# Editing a minibinder against an immunity protein

The target is an Immunity protein 30 domain-containing protein from Prevotellaceae.

Target sequence: MDKIAEIKKEIEIIDTVDDSNISDLEALCEDIIELNNEGWDTAILMDPLFRILEKNPEFDFGMPGQIVHTLEKYYKKGLEQELFKSLNRKPTFYTLWMLNRIINGTSDSKEKECYLEMLRNILQMEIPDYLKEQTQYLINLYL

Starting binder sequence: MKEILKELKKILEKLDLEELEKFRYAVFIASMIYVGPGDKEDDELLKEMYKLASKFIKERKEEQ

A model of the two together, with the target as the first chain:
């Protein structure tokens, strides 16, 4: 079993993140970054990381924290597509934060409108009030 | 960047817990609202500022 497949399995079995396992998760993220720097194609590891965020919507991973930091290494390398999939499954504080940061870096008007429409779609989803407030706040930045 | 962080450290060392939390929140807002992953230098500076403020917040809480 190759190293990437091993990391994928180790992340996939994590459901609840807490003080007992956050350091192990952060070490896995460092391994991903190292493999990516060495030229390995690690994009398959984005999905299990997004699912960690989705399973732990109220855990404080930091600002931005190692999961988000690792995911943002894929900016313009598949991040946007995987982020959209994650947001359609279950928006979270961190994935909304990531979407807005991508909007900030987007100059193409058609692409930017696509992201803004995603924000509007999220507002219509069945999500907790605090995420509705966050989403509305982000929409208001672009009016 | 290294010089900015040295001066920031001197300022943060003098702040109380409430002031540090307000500063860290402002850095968080800036990182969420005004930069993206393509703004590498600015993004990294904000991350370092957040980390430094968090260190002093932890120290203040431990002193209580």
């Amino acid at each position: 079993m190759d190293k990437i497949a091993e990391i994928k399995k180790e992340i996939e079995i994590i459901d609840t993140v807490d003080d007992s396992n956050i350091s192990d998760l952060e070490a896995l993220c460092e391994d991903i970054i190292e493999l990516n720097n060495e030229g390995w194609d690690t994009a398959i590891l984005m999905d299990p990381l997004f699912r960690i965020l989705e399973k732990n919507p109220e855990f404080d991973f930091g600002m931005p924290g190692q999961i988000v930091h690792t995911l943002e290494k894929y900016y313009k390398k598949g991040l946007e597509q995987e982020l959209f999939k994650s947001l359609n499954r279950k928006p979270t504080f961190y994935t909304l934060w990531m979407l807005n940061r991508i909007i900030n870096g987007t100059s193409d008007s058609k692409e930017k409108e696509c992201y803004l429409e995603m924000l509007r779609n999220i507002l219509q989803m069945e999500i907790p009030d605090y995420l509705k407030e966050q989403t509305q706040y982000l929409i208001n930045l672009y009016l | 960047m290294k010089e900015i962080l040295k001066e920031l450290k001197k300022i943060l060392e003098k702040l109380d817990l409430e002031e540090l939390e307000k500063f860290r929140y402002a850095v968080f807002i800036a990182s969420m609202i005004y930069v993206g992953p393509g703004d590498k230098e600015d993004d990294e500076l904000l991350k370092e500022m957040y980390k430094l403020a968090s260190k002093f917040i932890k120290e203040r809480k431990e002193e209580q």

All structures and binding effects here come from computation, not measurement.

## Step 1: What does M32→R + V35→A + P37→A do?

In the binder's second helix, M32 rests on target W97 and makes a backbone hydrogen bond to target N100. In the following loop, V35 makes one to target N104, while P37 lies against target E72, Y75 and R101.

Predicted affinity decreases sharply, so the starting design remains the parent sequence. No reliable binding arrangement emerges. Charging a hydrophobic contact and loosening the loop could both contribute.

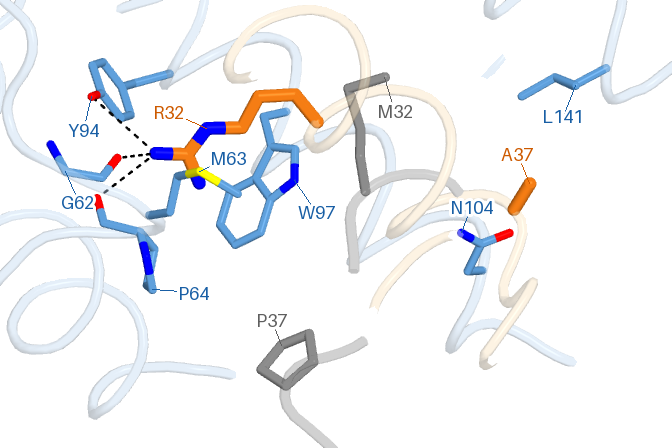
M32→R and P37→A near target W97 and N104, with old side chains gray, new ones orange and target residues blue. The close-ups each come from a single predicted structure, whose polar contacts are dashed; the discussion ignores those that don't recur across predictions.

## Step 2: How does F28→V + V35→L + E59→I fare?

Binder F28, in the second helix, touches target M63, F93 and W97. The binder's V35 bonds to target N104, and its third-helix E59 has no lasting partner.

The result is a predicted loss, with the binder's placement uncertain. Valine may cover this hydrophobic patch less well in the current sequence.

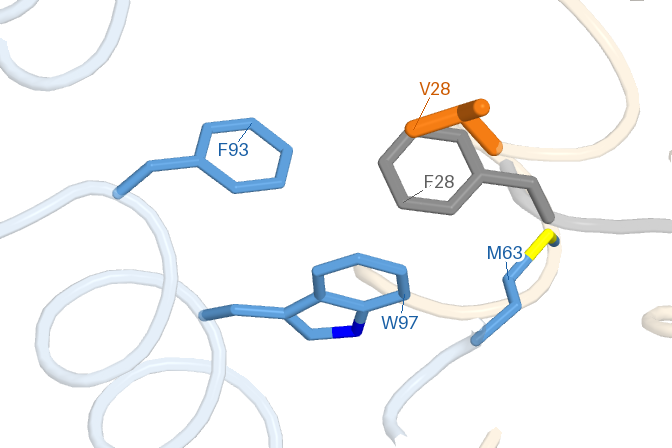
F28→V beside target M63, F93 and W97.

## Step 3: What comes of L20→V + F28→V + I33→V?

All three edits shrink side chains in the binder's second helix. L20 has no steady contact, F28 covers the hydrophobic patch, and I33 meets target Y137 and L141, with a backbone hydrogen bond to target N104.

This variant is expected to be a weaker binder. Its position is unresolved, though reduced nonpolar surface is a plausible cause.

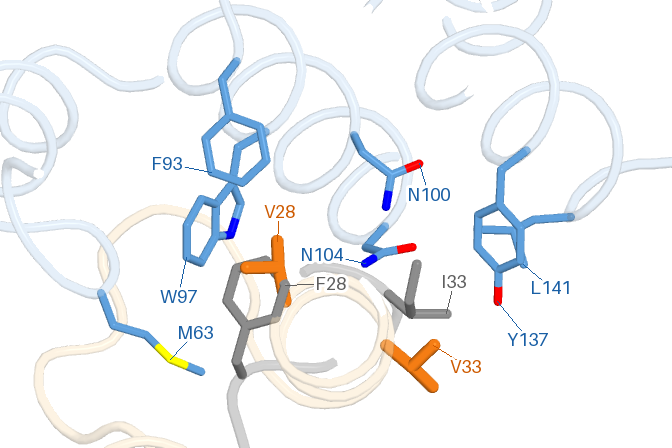
I33→V and F28→V with target F93, W97, Y137 and L141.

## Step 4: What happens with M32→D + G36→E + K47→D?

Binder M32 sits on target W97, and loop residue G36 grazes target R101 and N104. In the binder's third helix, K47 touches target P64, hydrogen-bonds to target H69 and lies near the similarly charged target R101.

A large predicted loss follows, without a dependable pose. One suspect is aspartate at position 32, a short, charged substitute for methionine against an aromatic ring.

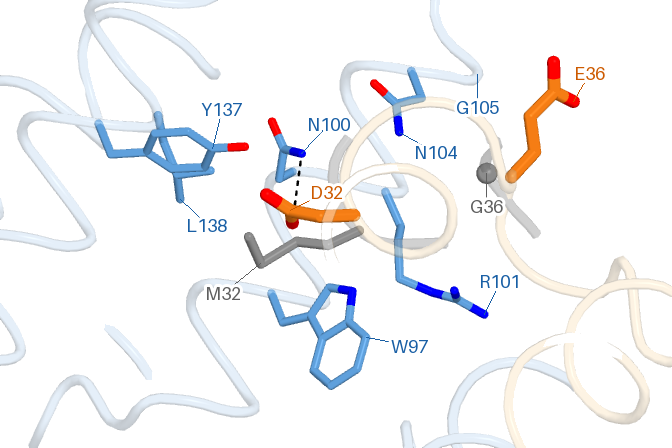
M32→D and G36→E near target W97, R101 and N104.

## Step 5: Where does D43→Q + K47→W + Y50→F lead?

Along the binder's third helix, D43 forms a salt bridge with target R101, K47 contacts target P64 and H69, and Y50 leans on target M63.

Predicted affinity decreases steeply, and the new contacts cannot be trusted. Neutral glutamine cannot keep the salt bridge, which may matter, as may tryptophan's bulk or the missing tyrosine hydroxyl.

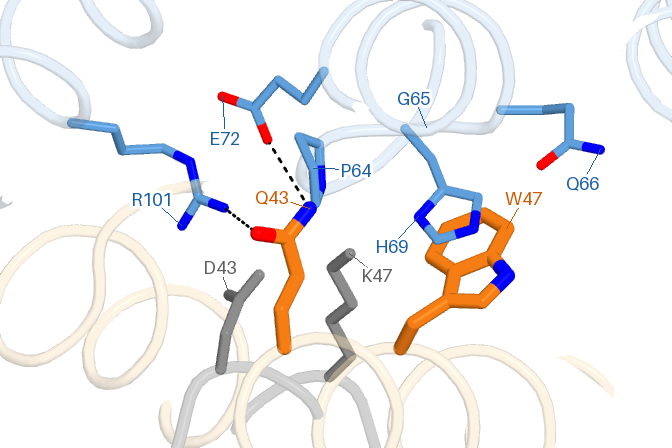
K47→W and D43→Q beside target P64, H69, E72 and R101.

## Step 6: What is the effect of F28→W + P37→M?

Binder F28 lies on the hydrophobic patch, while binder P37 nestles against target E72, Y75 and R101.

The pair brings a predicted loss and no clear docking position. Tryptophan may crowd the patch, or flexible methionine may fail to hold the loop as proline's ring does.

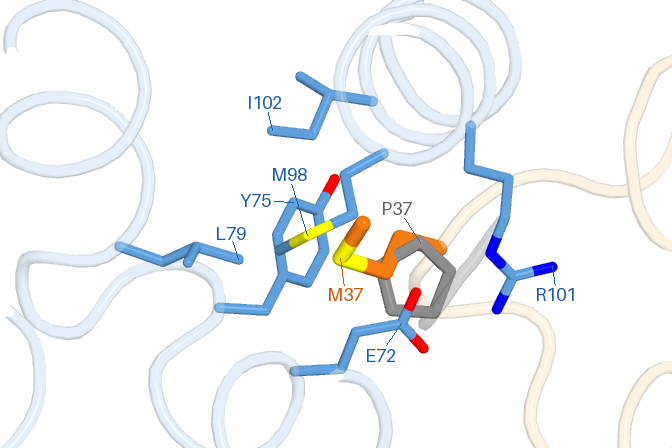
P37→M among target E72, Y75, R101 and I102.

## Step 7: How does G38→L + K47→T compare?

G38, in the binder's loop, only brushes target Y75. Binder K47 reaches target P64 and H69.

Predicted affinity decreases. With no settled pose, contacts cannot explain why, although leucine might restrict a turn that glycine allows.

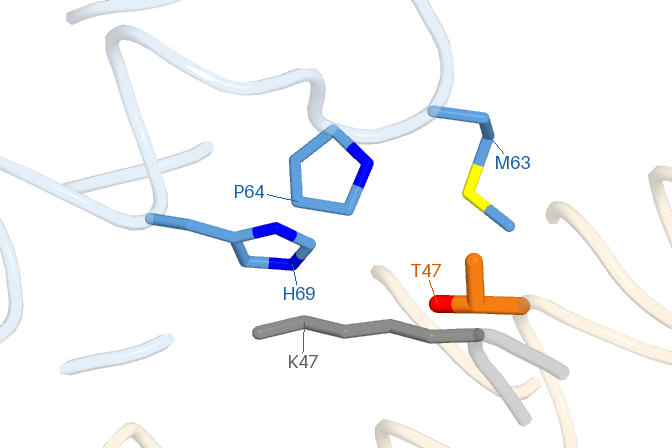
K47→T near target M63, P64 and H69.

## Step 8: What follows from S31→D + Y34→F + Y50→G?

The binder's S31 makes a backbone hydrogen bond to target R101, its Y34 skims target N104, and its Y50 covers target M63.

A weaker binder is expected, and its placement is unclear. Glycine removes a packing ring and may destabilize the third helix, while aspartate may fit poorly at position 31.

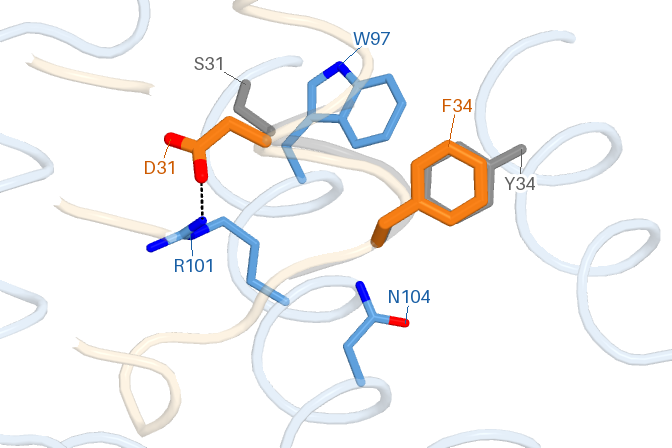
S31→D and Y34→F with target W97, R101 and N104.

## Step 9: What does F28→V + I33→V do?

This is step 3 without the edit at position 20. Binder F28 contacts target M63, F93 and W97, and binder I33 lies against target Y137 and L141.

Again there is a predicted loss with an unresolved pose, so L20→V is not needed for the setback. Trimming both contact residues may leave this sequence with too little packing.

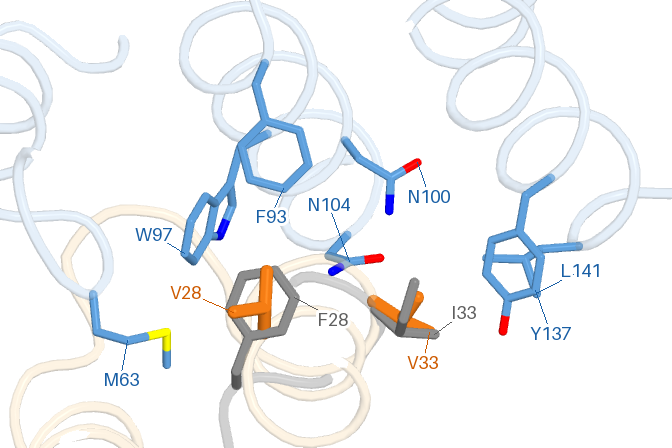
F28→V and I33→V beside target M63, W97, Y137 and L141.

## Step 10: How does S31→G + I33→V + V35→L fare?

Backbone hydrogen bonds link binder S31 to target R101, and binder I33 and V35 to target N104. I33 also touches target Y137 and L141.

Predicted affinity increases, and all three edits enter the parent sequence. Those hydrogen bonds persist, and V33 now meets target W97 and L141. Elsewhere, binder R24 gains a salt bridge to target D60, binder I29 reaches target W97, and binder M32 reaches target M63.

Smaller residues at 31 and 33 may let the helix settle closer. Both I33→V and V35→L appear in earlier losses, so a losing combination need not condemn its members.

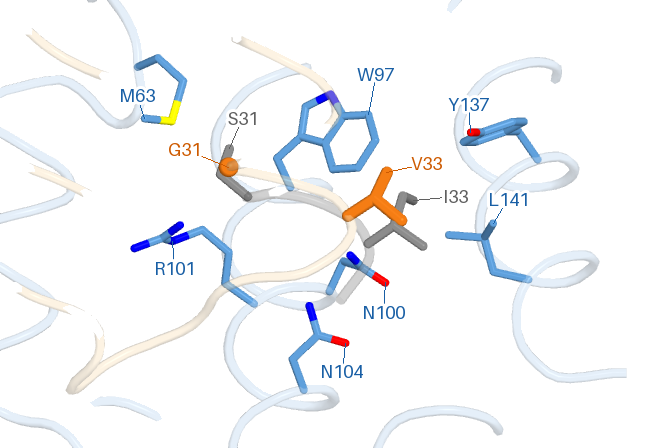
I33→V and S31→G near target W97, R101, N104 and L141.

## Step 11: What happens with M32→F + Y34→S + E62→A?

Binder M32 now lies among target M63, P64, Y94, W97 and R101. The binder's Y34 grazes target N104, and its E62 has no regular partner.

This is a predicted loss. F32 packs only against target W97, and the backbone hydrogen bonds from binder G31 and L35 disappear. A rigid ring probably fits this space less well than pliable methionine.

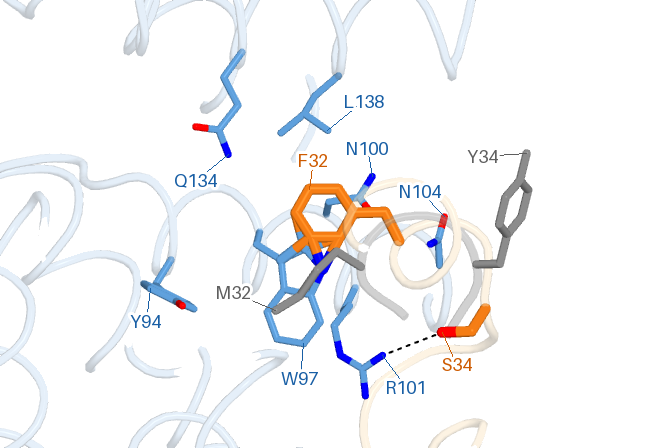
M32→F and Y34→S with target W97, N100 and N104.

## Step 12: What comes of I29→W + G31→E + L35→W?

Binder I29 rests on target W97. Binder G31 and L35 make backbone hydrogen bonds to target R101 and N104, respectively.

The variant is expected to bind more weakly. Binder W29 touches target W97 and Y137, and binder E31 touches target M63, but both hydrogen bonds are gone. The added bulk may shift the binder out of register.

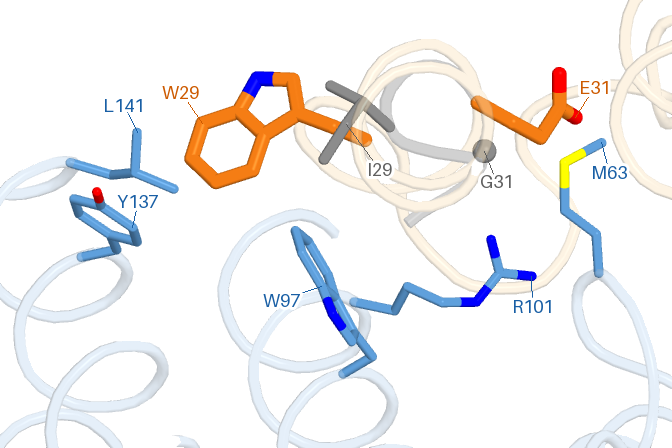
I29→W and G31→E beside target M63, W97, R101 and Y137.

## Step 13: Where does M32→P + G36→E + P37→S lead?

On the binder, M32 packs around target W97, G36 brushes target R101, and P37 meets target E72, Y75, R101 and I102.

Predicted affinity decreases greatly, leaving no trustworthy arrangement. Proline probably disrupts the helix at position 32, while its removal from 37 may slacken the loop.

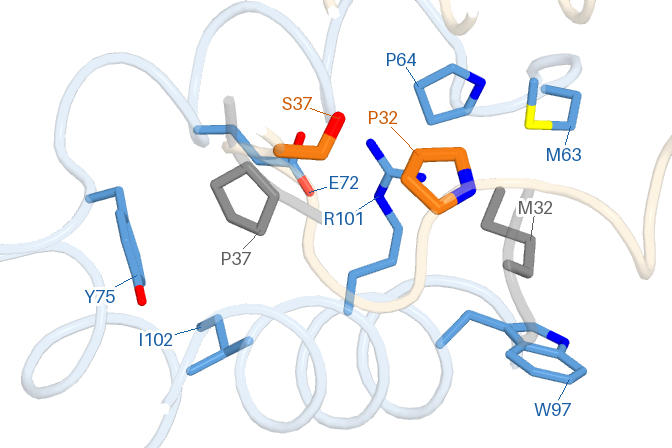
M32→P and P37→S, overlaid on the parent sequence's pose, near target Y75, W97 and R101.

## Step 14: What is the effect of I29→A + G36→E + D42→E?

The binder's I29 contacts target W97, its G36 skims target R101, and its third-helix D42 has no stable contact.

Predicted affinity is essentially unchanged, and the parent sequence stays. A29 loses its contact, while E36 settles against target N104 and G105, so the effects may cancel. Glutamate's tolerance here suggests that other edits drive the losses in steps 4 and 13.

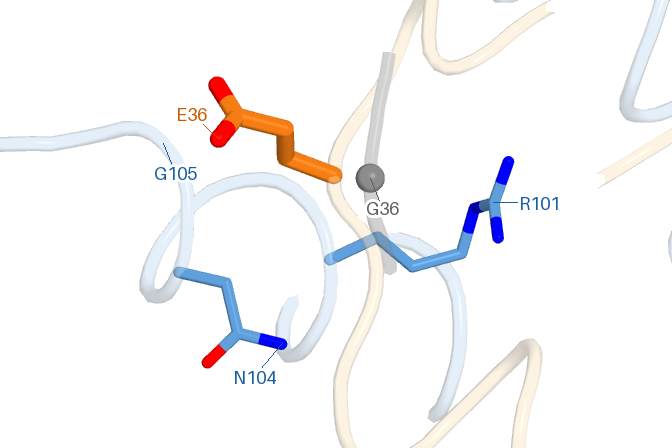
G36→E beside target R101, N104 and G105.

## Step 15: How does G36→K + K47→D compare?

Both binder residues are only lightly engaged in the parent sequence, G36 with target R101 and K47 with target M63.

The predicted gain is large, and both edits carry forward. K36 lies along target N104 and G105, while D47 stays marginal. The new packing may help, but glutamate touches the same residues in step 14 without a net gain. Charge or the accompanying edits could account for the difference, and neither edit is tested alone.

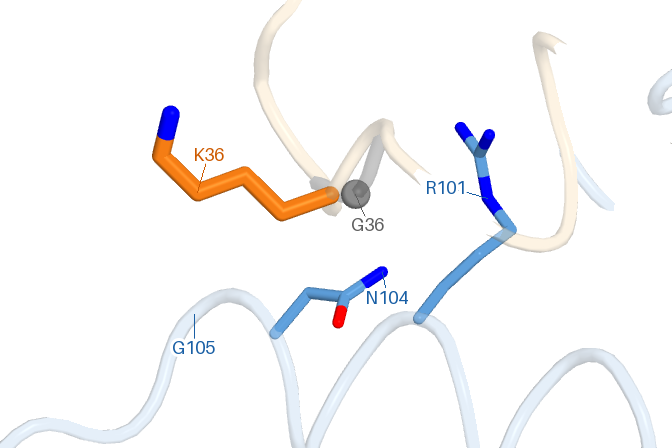
G36→K beside target R101, N104 and G105.

## Step 16: What follows from K36→R + L46→A + D47→P?

Binder K36 contacts target N104 and G105. In the binder's third helix, L46 presses on target M63, which D47 scarcely reaches.

A much weaker binder is expected. R36 keeps lysine's partners and P47 meets target M63, but A46 nearly loses contact and binder D43 leaves target P64. Lost leucine packing and a proline within the helix seem likelier causes than the conservative arginine edit.

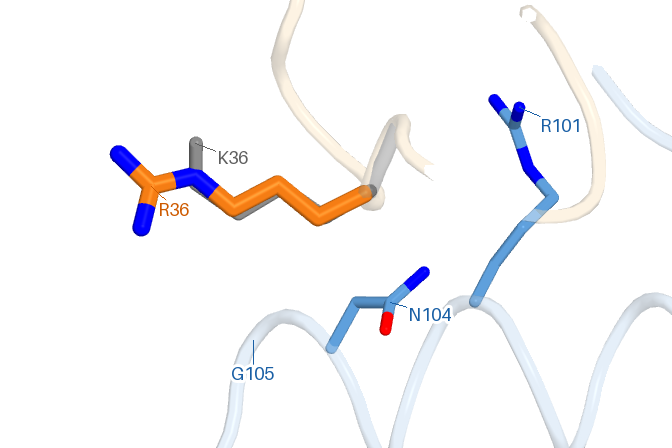
K36→R near target R101, N104 and G105.

## Step 17: What does A26→G + F28→V + K40→D do?

Binder A26 and K40, in the second and third helices, have no steady target partners. Binder F28 touches target M63, F93, Y94 and W97.

Predicted affinity increases, making this the parent sequence. V28 keeps target M63 and F93 and forms a backbone hydrogen bond to target W97. Binder Y25 and I29 pick up target F93, while binder M32 gains a backbone hydrogen bond to target N104 and leaves target M63 and P64.

The helix appears to reseat. Since F28→V accompanies losses in steps 2, 3 and 9, its value probably depends on the surrounding sequence, or its companion edits supply the gain.

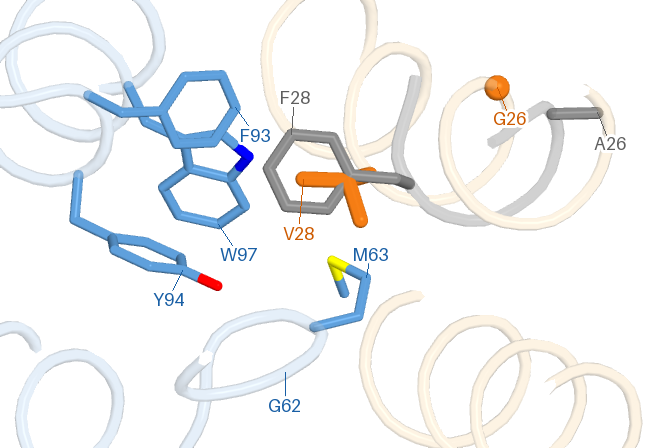
F28→V and A26→G with target M63, F93, Y94 and W97.

## Step 18: How does Y25→M + K36→H + P37→D fare?

Binder Y25 rests on target F93. Binder K36 lies against target N104 and G105, with a backbone hydrogen bond to target R101, and binder P37 meets target E72, Y75, R101 and I102.

The predicted loss is large, and no credible pose remains. Aspartate may be repelled by target E72 and lacks proline's rigidity, though the other edits could contribute.

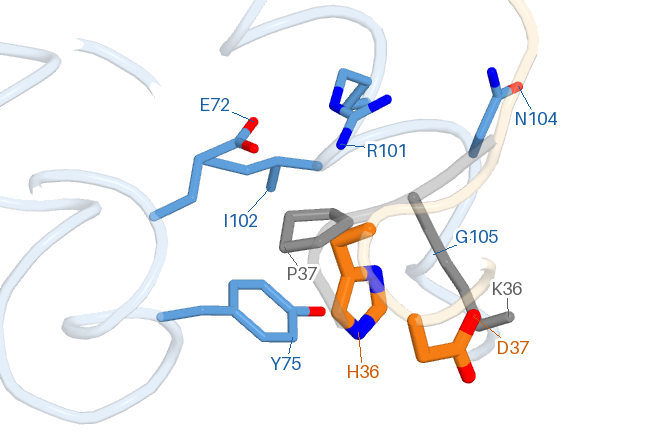
K36→H and P37→D near target E72, Y75, R101 and N104.

## What does this target want from a binder?

The best design comes from step 17 and is expected to be a much stronger binder than the start. It carries A26→G + F28→V + S31→G + I33→V + V35→L + G36→K + K40→D + K47→D.

Final binder sequence: MKEILKELKKILEKLDLEELEKFRYGVVIAGMVYLKPGDDEDDELLDEMYKLASKFIKERKEEQ

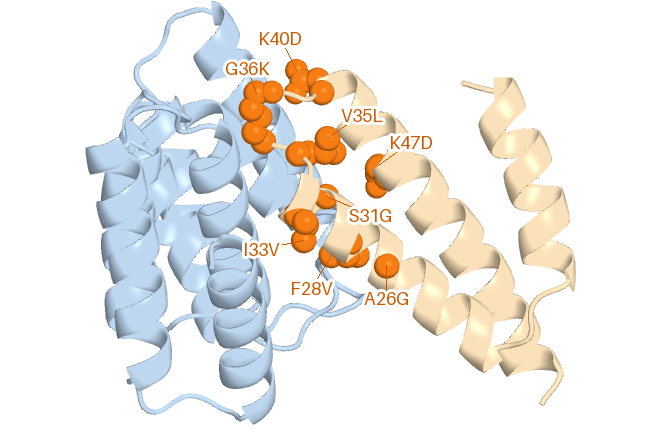
The final complex, with the target pale blue, the binder pale orange and side chains that differ from the start as orange spheres.

Because edits always come in groups, preferences at single positions are inferences. In the binder's second helix, the predictions favor hydrophobic coverage: Y25, V28 and I29 on target F93, flexible M32 on target W97, Y137 and L138, and compact V33 on target Y137 and L141. Tiny glycine appears to suit position 31.

Backbone hydrogen bonds tie binder positions 31 to 33, 35 and 36 to the target's N100, R101 and N104 region. The favored loop has lysine at 36 and proline at 37. In the third helix, the predictions favor keeping acidic D43 opposite target R101, and the large L46 and Y50 side chains against target M63.

They argue against replacing binder M32 or P37, adding bulk at 29, 31 and 35 together, stripping the third helix of its contacts, or putting proline inside either contacting helix.